Researcher: The target is a MarR-type helix-turn-helix protein from Alphaproteobacteria, possibly just one domain of it: MQDASDRDGAETLTAGDGESQIAYKLRLAQIAAYRAFEERVTGYGKAPRYLGLLMIIGANPGSNQSSLAEAVGLRRSSLVAILDQLERDRIVRRDPAPDDRRSKAVRLTGHGSRVLKELTEEAEAHEAALTRGIPEADLAILRAALDRIILNMRALDMPAANAAADRTDSLSRS

The starting design is a 75-residue minibinder: DDDDDDDDDEADYLWDLYFAARSAVSGGPEEEIRAAKDALHRAVANSPGLSDLDPSQVDRAFDTLARAFRKLRRR

Predicted starting complex, target first:
């Protein structure tokens, strides 16, 4: 009798046991981990969200904006907007390149280099805090289970691969 | 389509890029690296502000960041 097709409209189905659902736990854990990292790094402005870009700039000082956009996989206009914010925060500076006045050479400031070092350390400390109190054997099981969940979801996205596997199994039994 | 949400797409992408590359350099198996790259490509394809990015450019960004992690881990 309880059938979702009978309830066209505003109500959604509730999960049976609700709070034990793995999908719900994954969402809560992701939200909590993200929020905790932002709280840990408060006072760095917007720099923490662009940590990957800061690492590339620090490893490649003097790179132009077009090369950085390609290196991080963003459109140049999007990168320029991010660099505008980081320059306002005194994390990066942009200077005209000596060999091409149309391009800007991008580098970390001294403050930016210190911020990158501190954020890298905070990211490592965040991982340690995230896993605190979890025995190593349990972490190994957790990693394997998360990998399996990822593979299960990938299988749903590839129905042709699943259909081929089912056909092969059926042919074996015939 | 307001400008107030476009910054979130790039930030989410850079966040995903950072952690995907960090996980791969930390010694993940080849299947995990491929899964991380696949998830990154799907996030890009589903993002309105990022939908015109070249998939090979995203792969190069992943590899570039992985190299940066290797430099950082060497003391």
């Amino acid at each position: 009798m309880q059938d979702a097709s009978d309830r066209d409209g505003a109500e959604t189905l509730t999960a049976g046991d609700g709070e034990s659902q793995i999908a719900y736990k994954l969402r809560l854990a992701q939200i909590a981990a993200y929020r905790a990292f932002e709280e840990r790094v408060t006072g760095y402005g917007k720099a923490p969200r662009y940590l990957g870009l800061l690492m590339i700039i620090g490893a490649n000082p003097g790179s132009n904006q077009s090369s950085l956009a390609e290196a991080v996989g963003l459109r140049r206009s999007s990168l320029v907007a991010i660099l505008d914010q980081l320059e306002r925060d005194r994390i990066v500076r942009r200077d005209p390149a000596p060999d091409d006045r149309r391009s800007k050479a991008v580098r970390l400031t001294g403050h930016g280099s210190r911020v990158l070092k501190e954020l890298t350390e905070e990211a490592e400390a965040h991982e340690a805090a995230l896993t605190r109190g979890i025995p190593e054997a349990d972490l190994a099981i957790l990693r394997a289970a998360l990998d399996r969940i990822i593979l299960n979801m990938r299988a749903l996205d590839m129905p042709a691969a699943n259909a081929a596997a089912d056909r092969t199994d059926s042919l074996s039994r015939s | 389509d307001d400008d107030d949400d476009d910054d979130d797409d790039e930030a989410d992408y850079l966040w995903d890029l950072y952690f995907a590359a960090r996980s791969a350099v930390s010694g993940g198996p080849e299947e995990e690296i491929r899964a991380a790259k696949d998830a990154l490509h799907r996030a890009v394809a589903n993002s309105p502000g990022l939908s015109d990015l070249d998939p090979s450019q995203v792969d190069r960004a992943f590899d570039t960041l992985a190299r940066a992690f290797r430099k950082l881990r060497r003391r």

What is the site like?

Modeller: It is mostly helical, with adjoining loops, and mixes hydrophobic and charged side chains. All structures and effects on binding here are computed, so they are plausible estimates rather than measurements.

Researcher: What does the binder mutant Y13V+E32A+R42E do?

Modeller: It is predicted to destabilize the complex. Helix 1 loses an aromatic ring and helix 2 has its charges rearranged. Neither mutant nor start docks reliably, so contacts offer no explanation.

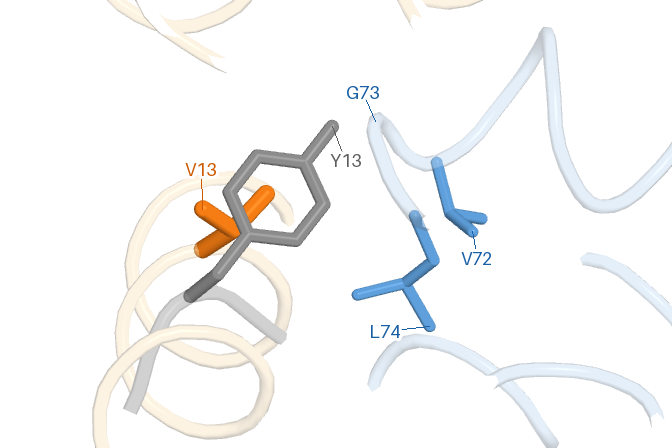
Binder Y13V beside target V72, G73 and L74, with the old side chain gray, the new orange and target residues blue. The close-ups each come from a single predicted structure, whose polar contacts are dashed; the text follows the consensus of the predictions, so the two can differ.

Researcher: And Y13R+R22E+R42K+A61I?

Modeller: Destabilization is predicted again. The changes alter charges on helix 1, swap bases on helix 2 and add bulk to helix 3, with placement still uncertain.

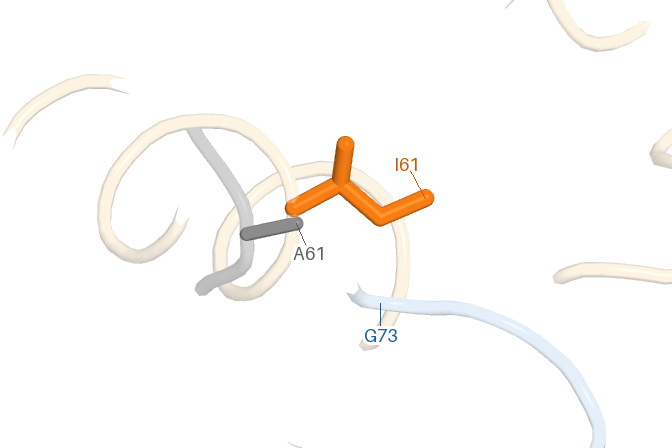
Binder A61I near target G73, with the old binder overlaid on the new pose.

Researcher: What about E10I+H41K+Q57D+F69V?

Modeller: Predicted stability is about the same. An acid on helix 1 becomes hydrophobic, helix 2 gains a lysine, and helix 3 gains an acid and loses a ring, without settling the pose.

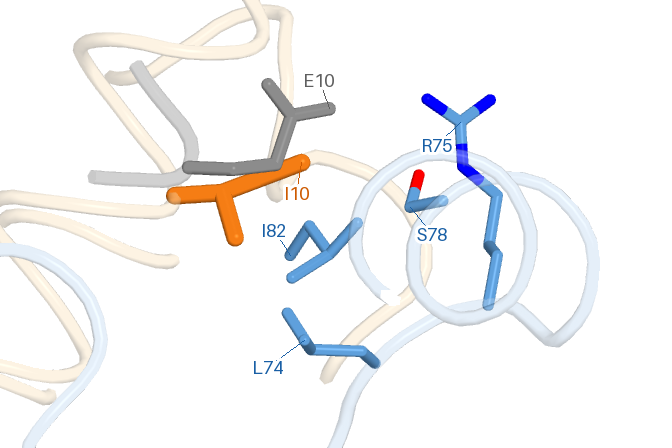
Binder E10I with target L74, R75, S78 and I82.

Researcher: How does Y18G+K71Y fare?

Modeller: It is expected to destabilize the complex. Glycine may loosen helix 1, though no dependable contacts support that inference.

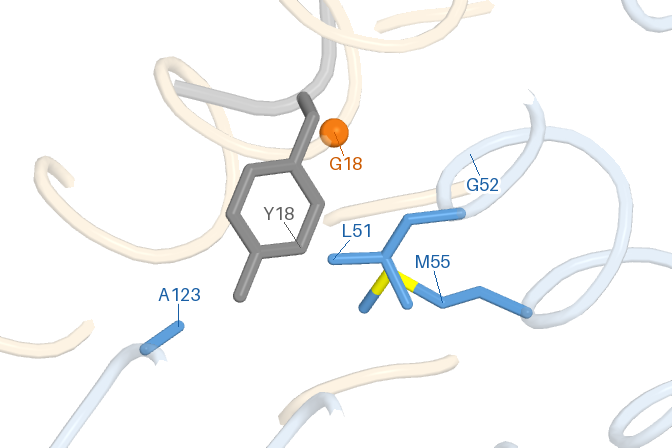
Binder Y18G with target L51, G52, M55 and A123.

Researcher: And R42Y+A61N?

Modeller: This pair is also predicted to destabilize it. Helix 2 trades a charge for a ring and helix 3 gains an amide, but the docking stays unresolved.

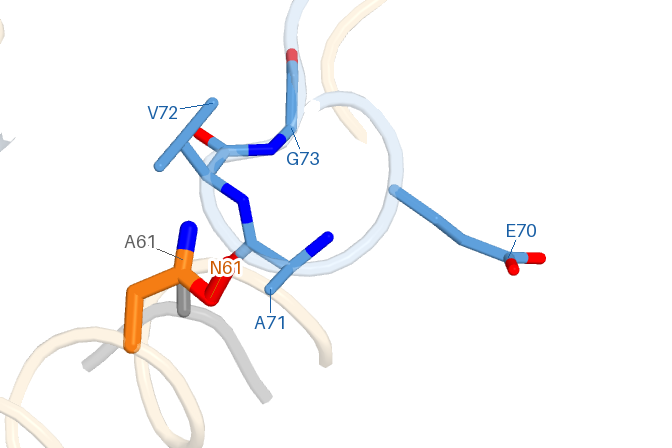
Binder A61N with target E70, A71, V72 and G73.

Researcher: What of R34H+R60Q+A61S+A68V?

Modeller: The prediction is a destabilized complex. The binder gives up arginines and enlarges alanines on helix 3, with no trustworthy pose to interpret.

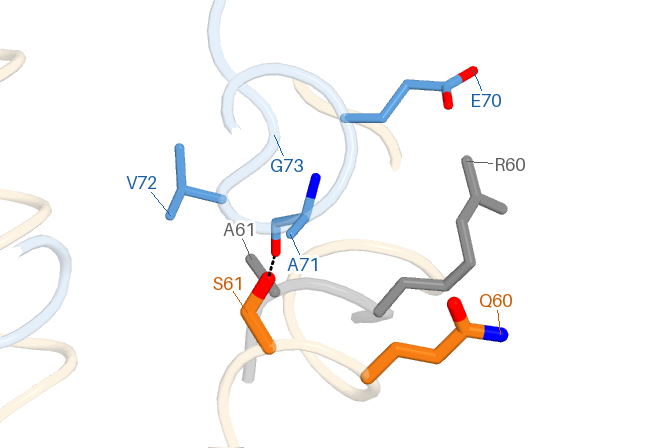
Binder A61S+R60Q with target E70, A71, V72 and G73.

Researcher: And Y18G+A61N+L65I+F69A?

Modeller: It is predicted to destabilize the complex, so the start remains the running best. Removing aromatic rings may cost hydrophobic packing, but the pose is too uncertain to tell.

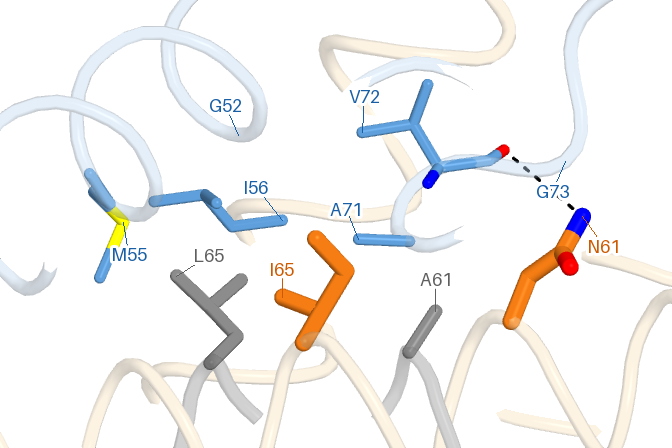
Binder A61N+L65I with target G52, M55, I56 and V72.

Researcher: What does R42V+D52H do?

Modeller: It is predicted to stabilize the complex greatly and becomes the running best. The binder now has a defined pose, with its loop residue H52 against target R75. Binder V42, on helix 2, makes no consistent contact. Histidine may offer the arginine a flat face, while losing binder R42 may relieve crowding or repulsion, but neither change is isolated.

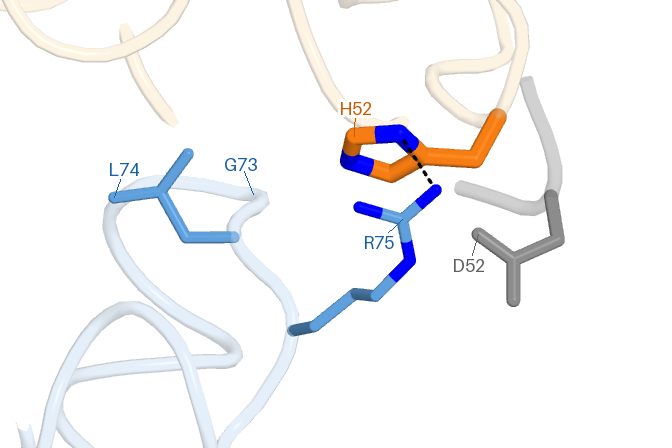
Binder D52H with target G73, L74 and R75.

Researcher: From there, what about E10I+T64I+L72H?

Modeller: That is predicted to destabilize the complex. Binder I10 still meets target L74 but lacks the glutamate's salt bridge to R75 and hydrogen bond to S78. On helix 3, I64 adds target A71, while H72 leaves target M55, G58 and A59 for T120. That nonpolar patch may prefer leucine.

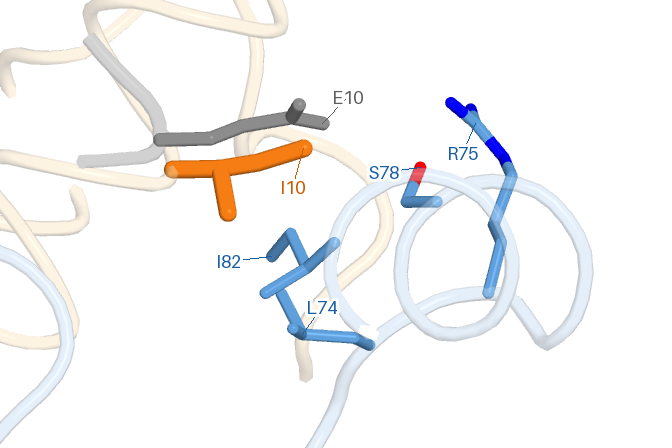
Binder E10I with target L74, R75, S78 and I82.

Researcher: And W15N+A35R+D38E+A39L?

Modeller: These are predicted to stabilize the complex, and all carry forward. On helix 2, L39 spans target D147, I150 and L151, where alanine reached only I150. Binder R35 settles against target D147, and binder V42 now meets target I150. Binder E38 trades the aspartate's salt bridge with target R154 for contact with L151. On helix 1, N15 only brushes target P48 and R49, giving up tryptophan's contact with F37 and backbone bond to R49. Broader hydrophobic packing by helix 2 plausibly outweighs those losses.

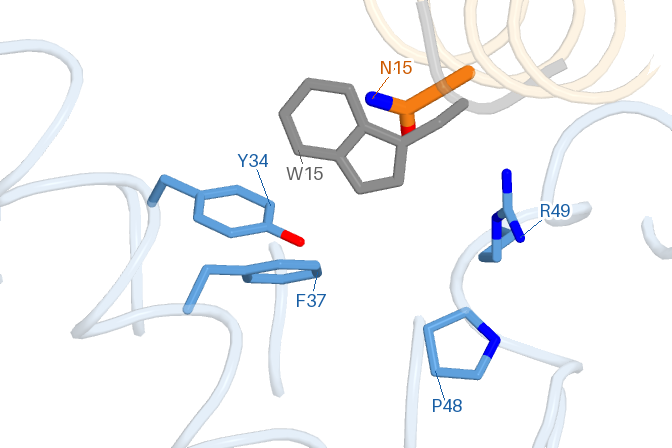
Binder W15N with target Y34, F37, P48 and R49.

Researcher: How about D8Y+Y18F+R22Y?

Modeller: A large destabilization is predicted. Binder Y8 loses the salt bridge to target R49, and binder A11 also parts from that arginine. Binder F18 still lies against target L51, G52 and M55, and binder Y22 against target E124. The lost charge pair is a likely cost, though the missing hydroxyl at 18 and positive charge at 22 could matter too.

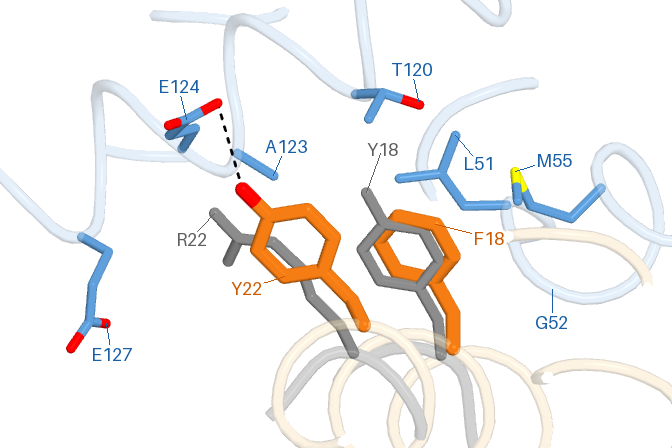
Binder Y18F+R22Y with target L51, G52, M55, T120 and E124.

Researcher: And D8N+L39G+K71A+L72M?

Modeller: The mutant is expected to destabilize the complex. Binder G39 only grazes target I150, surrendering leucine's broad contact, and glycine may weaken helix 2. Binder A71 loses lysine's hydrogen bond to the target A59 backbone, and binder M72 slips off target G58 and A59. Binder N8 holds target R49 by a hydrogen bond instead of a salt bridge.

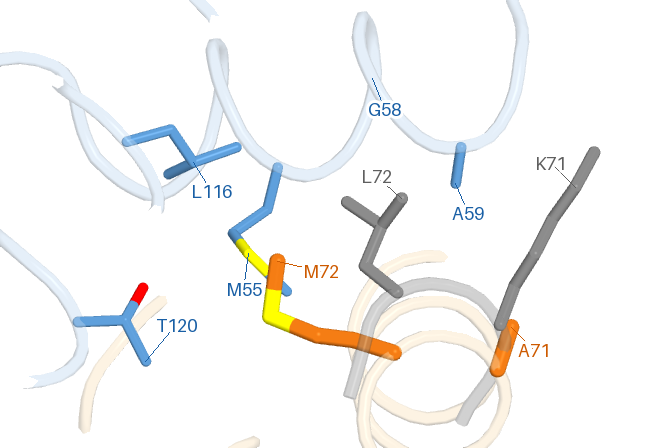
Binder L72M+K71A with target M55, G58, A59 and T120.

Researcher: What does E10D+R35P+A45L+T64V give?

Modeller: It is predicted to destabilize the complex. Binder D10 and V64 keep their predecessors' contacts, but helix 2 loosens: P35 scarcely reaches target D147, L45 finds no steady partner, and E38 leaves target L151. Proline distorting that helix is a reasonable suspicion.

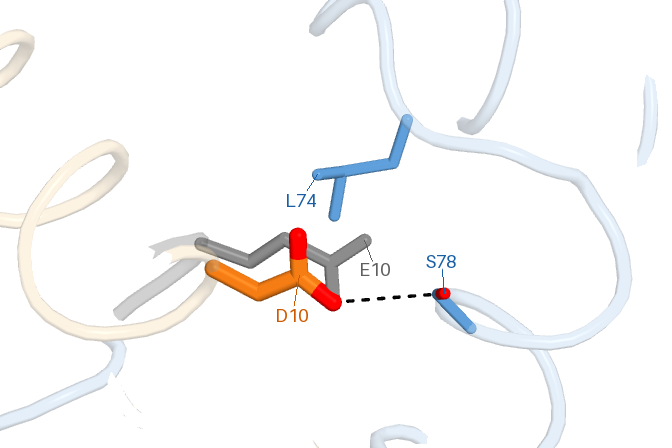
Binder E10D with target L74 and S78.

Researcher: And D7G+A45D+A68T?

Modeller: Destabilization is predicted, despite new salt bridges from binder D45 to target R154 and binder D6 to target R75. Binder position 68 shifts from target M55 to A59, the binder loop releases target G73, and binder K71 loses its hydrogen bond. Added charge pairs apparently do not make up for the disturbed fit.

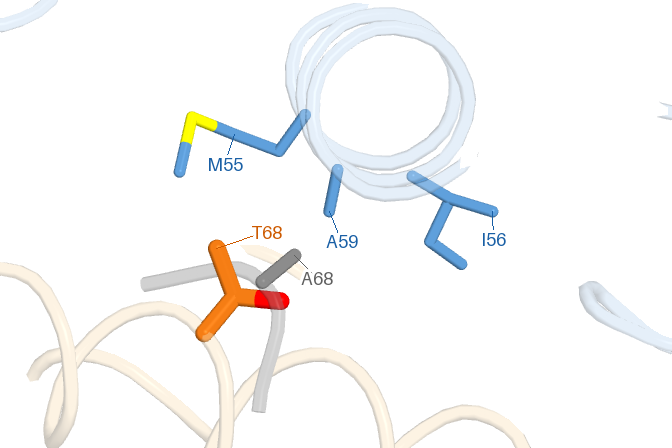
Binder A68T with target M55, I56 and A59.

Researcher: What about D8E+R35F?

Modeller: This is predicted to destabilize the complex. Binder E8 keeps the bridge to target R49, and binder F35 reaches target L151 as well as D147. However, binder A11, L14 and E38 lose target Y50, L53 and L151, respectively. The longer acid may displace helix 1, and phenylalanine cannot complement the charge of target D147.

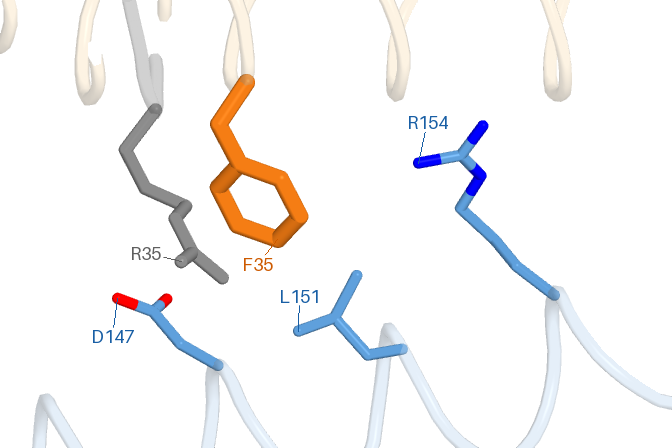
Binder R35F with target D147, L151 and R154.

Researcher: And D7E+E10I+A11S?

Modeller: The set is predicted to stabilize the complex and gives the new running best. Binder E7 hydrogen-bonds to target Y50 and Q85, whereas the shorter aspartate only skimmed R49. Binder S11 adds a hydrogen bond to the target R49 backbone, and binder L14 and N15 gain bonds to nearby target backbone. Binder I10 keeps target L74 but loses the bond to S78. E10I also appears in a neutral and a losing mutant, so the polar network seems the likelier cause.

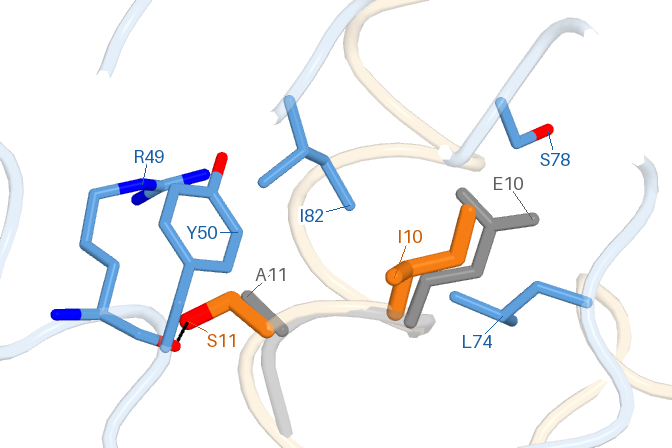
Binder E10I+A11S with target R49, Y50, L74 and S78.

Researcher: How does D8N+F69V compare?

Modeller: Predicted stability is essentially unchanged, and the running best stays. Binder N8 replaces the salt bridge to target R49 with a hydrogen bond, and the smaller binder V69 still touches target M55. Keeping both partners may be enough, which suggests that the earlier D8N mutant suffers mainly from its other changes.

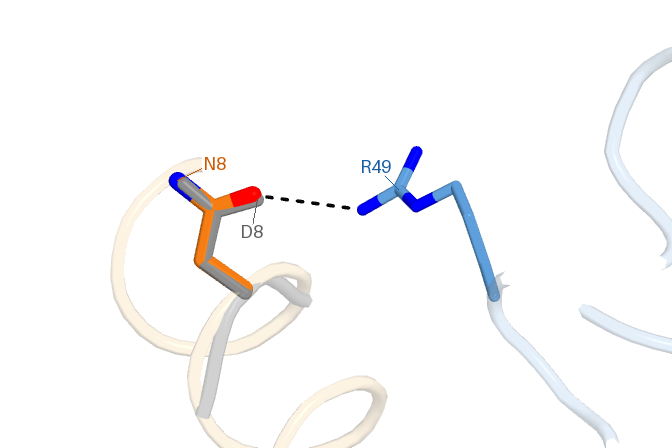
Binder D8N with target R49.

Researcher: And A43L+T64I+L72H?

Modeller: It is predicted to destabilize the complex. Binder L43 stays out of steady contact, and binder I64 again adds target A71. Binder H72 loses target G58 and A59 and hardly reaches M55, while binder H52, A68 and K71 also shed contacts. Histidine looks poorly suited here, although both mutants containing it also carry T64I.

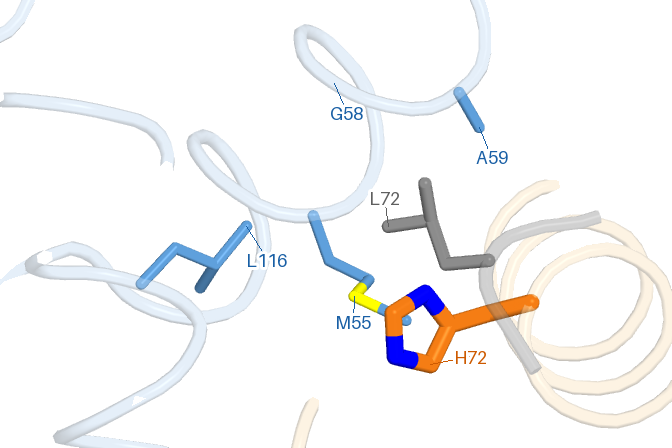
Binder L72H with target M55, G58, A59 and L116.

Researcher: Which design is best overall?

Modeller: The one combining R42V+D52H, W15N+A35R+D38E+A39L and D7E+E10I+A11S. It is predicted to form a far more stable complex than the start, with a confidently modelled interface: DDDDDDEDDISDYLNDLYFAARSAVSGGPEEEIRRAKELLHVAVANSPGLSHLDPSQVDRAFDTLARAFRKLRRR

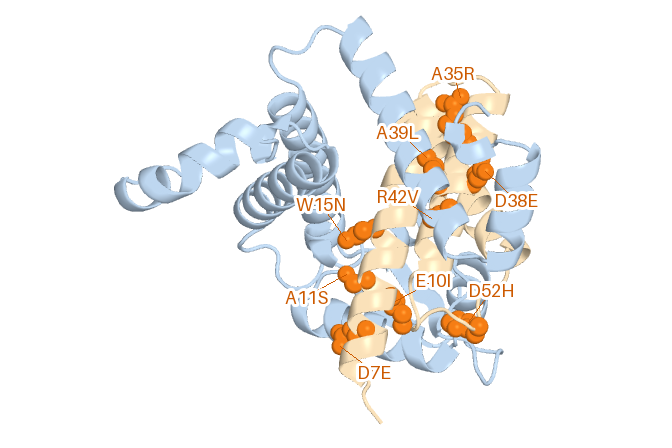
The final complex, with the target pale blue, the binder pale orange and side chains differing from the start as orange spheres.

Researcher: What does this target want from a binder?

Modeller: The predictions favor hydrophobic contact edged by polar partners, though grouped changes leave individual roles inferred. On helix 1, nonpolar or aromatic I10, Y13, L14, Y18 and F19 cover the target around L51, M55, V72 and L74. Binder E7, S11 and N15 supply hydrogen bonds around target Y50, position 8 offers target R49 an aspartate or perhaps an asparagine, and R22 pairs with target E124.

On helix 2, they favor arginine at 35 opposite target D147, and aliphatic residues at 39 and 42 against target I150. In the loop, histidine at 52 suits target G73 and R75. On helix 3, hydrophobic residues at 65, 69 and 72 gather around target M55, while binder K71 bonds to the target A59 backbone.

They disfavor mutants that put glycine or proline in the contacting helices, replace binder L72, or exchange the charged binder D8, R22 and R35 for aromatics. Extra salt bridges appear to be a poor trade when existing packing and backbone hydrogen bonds are lost.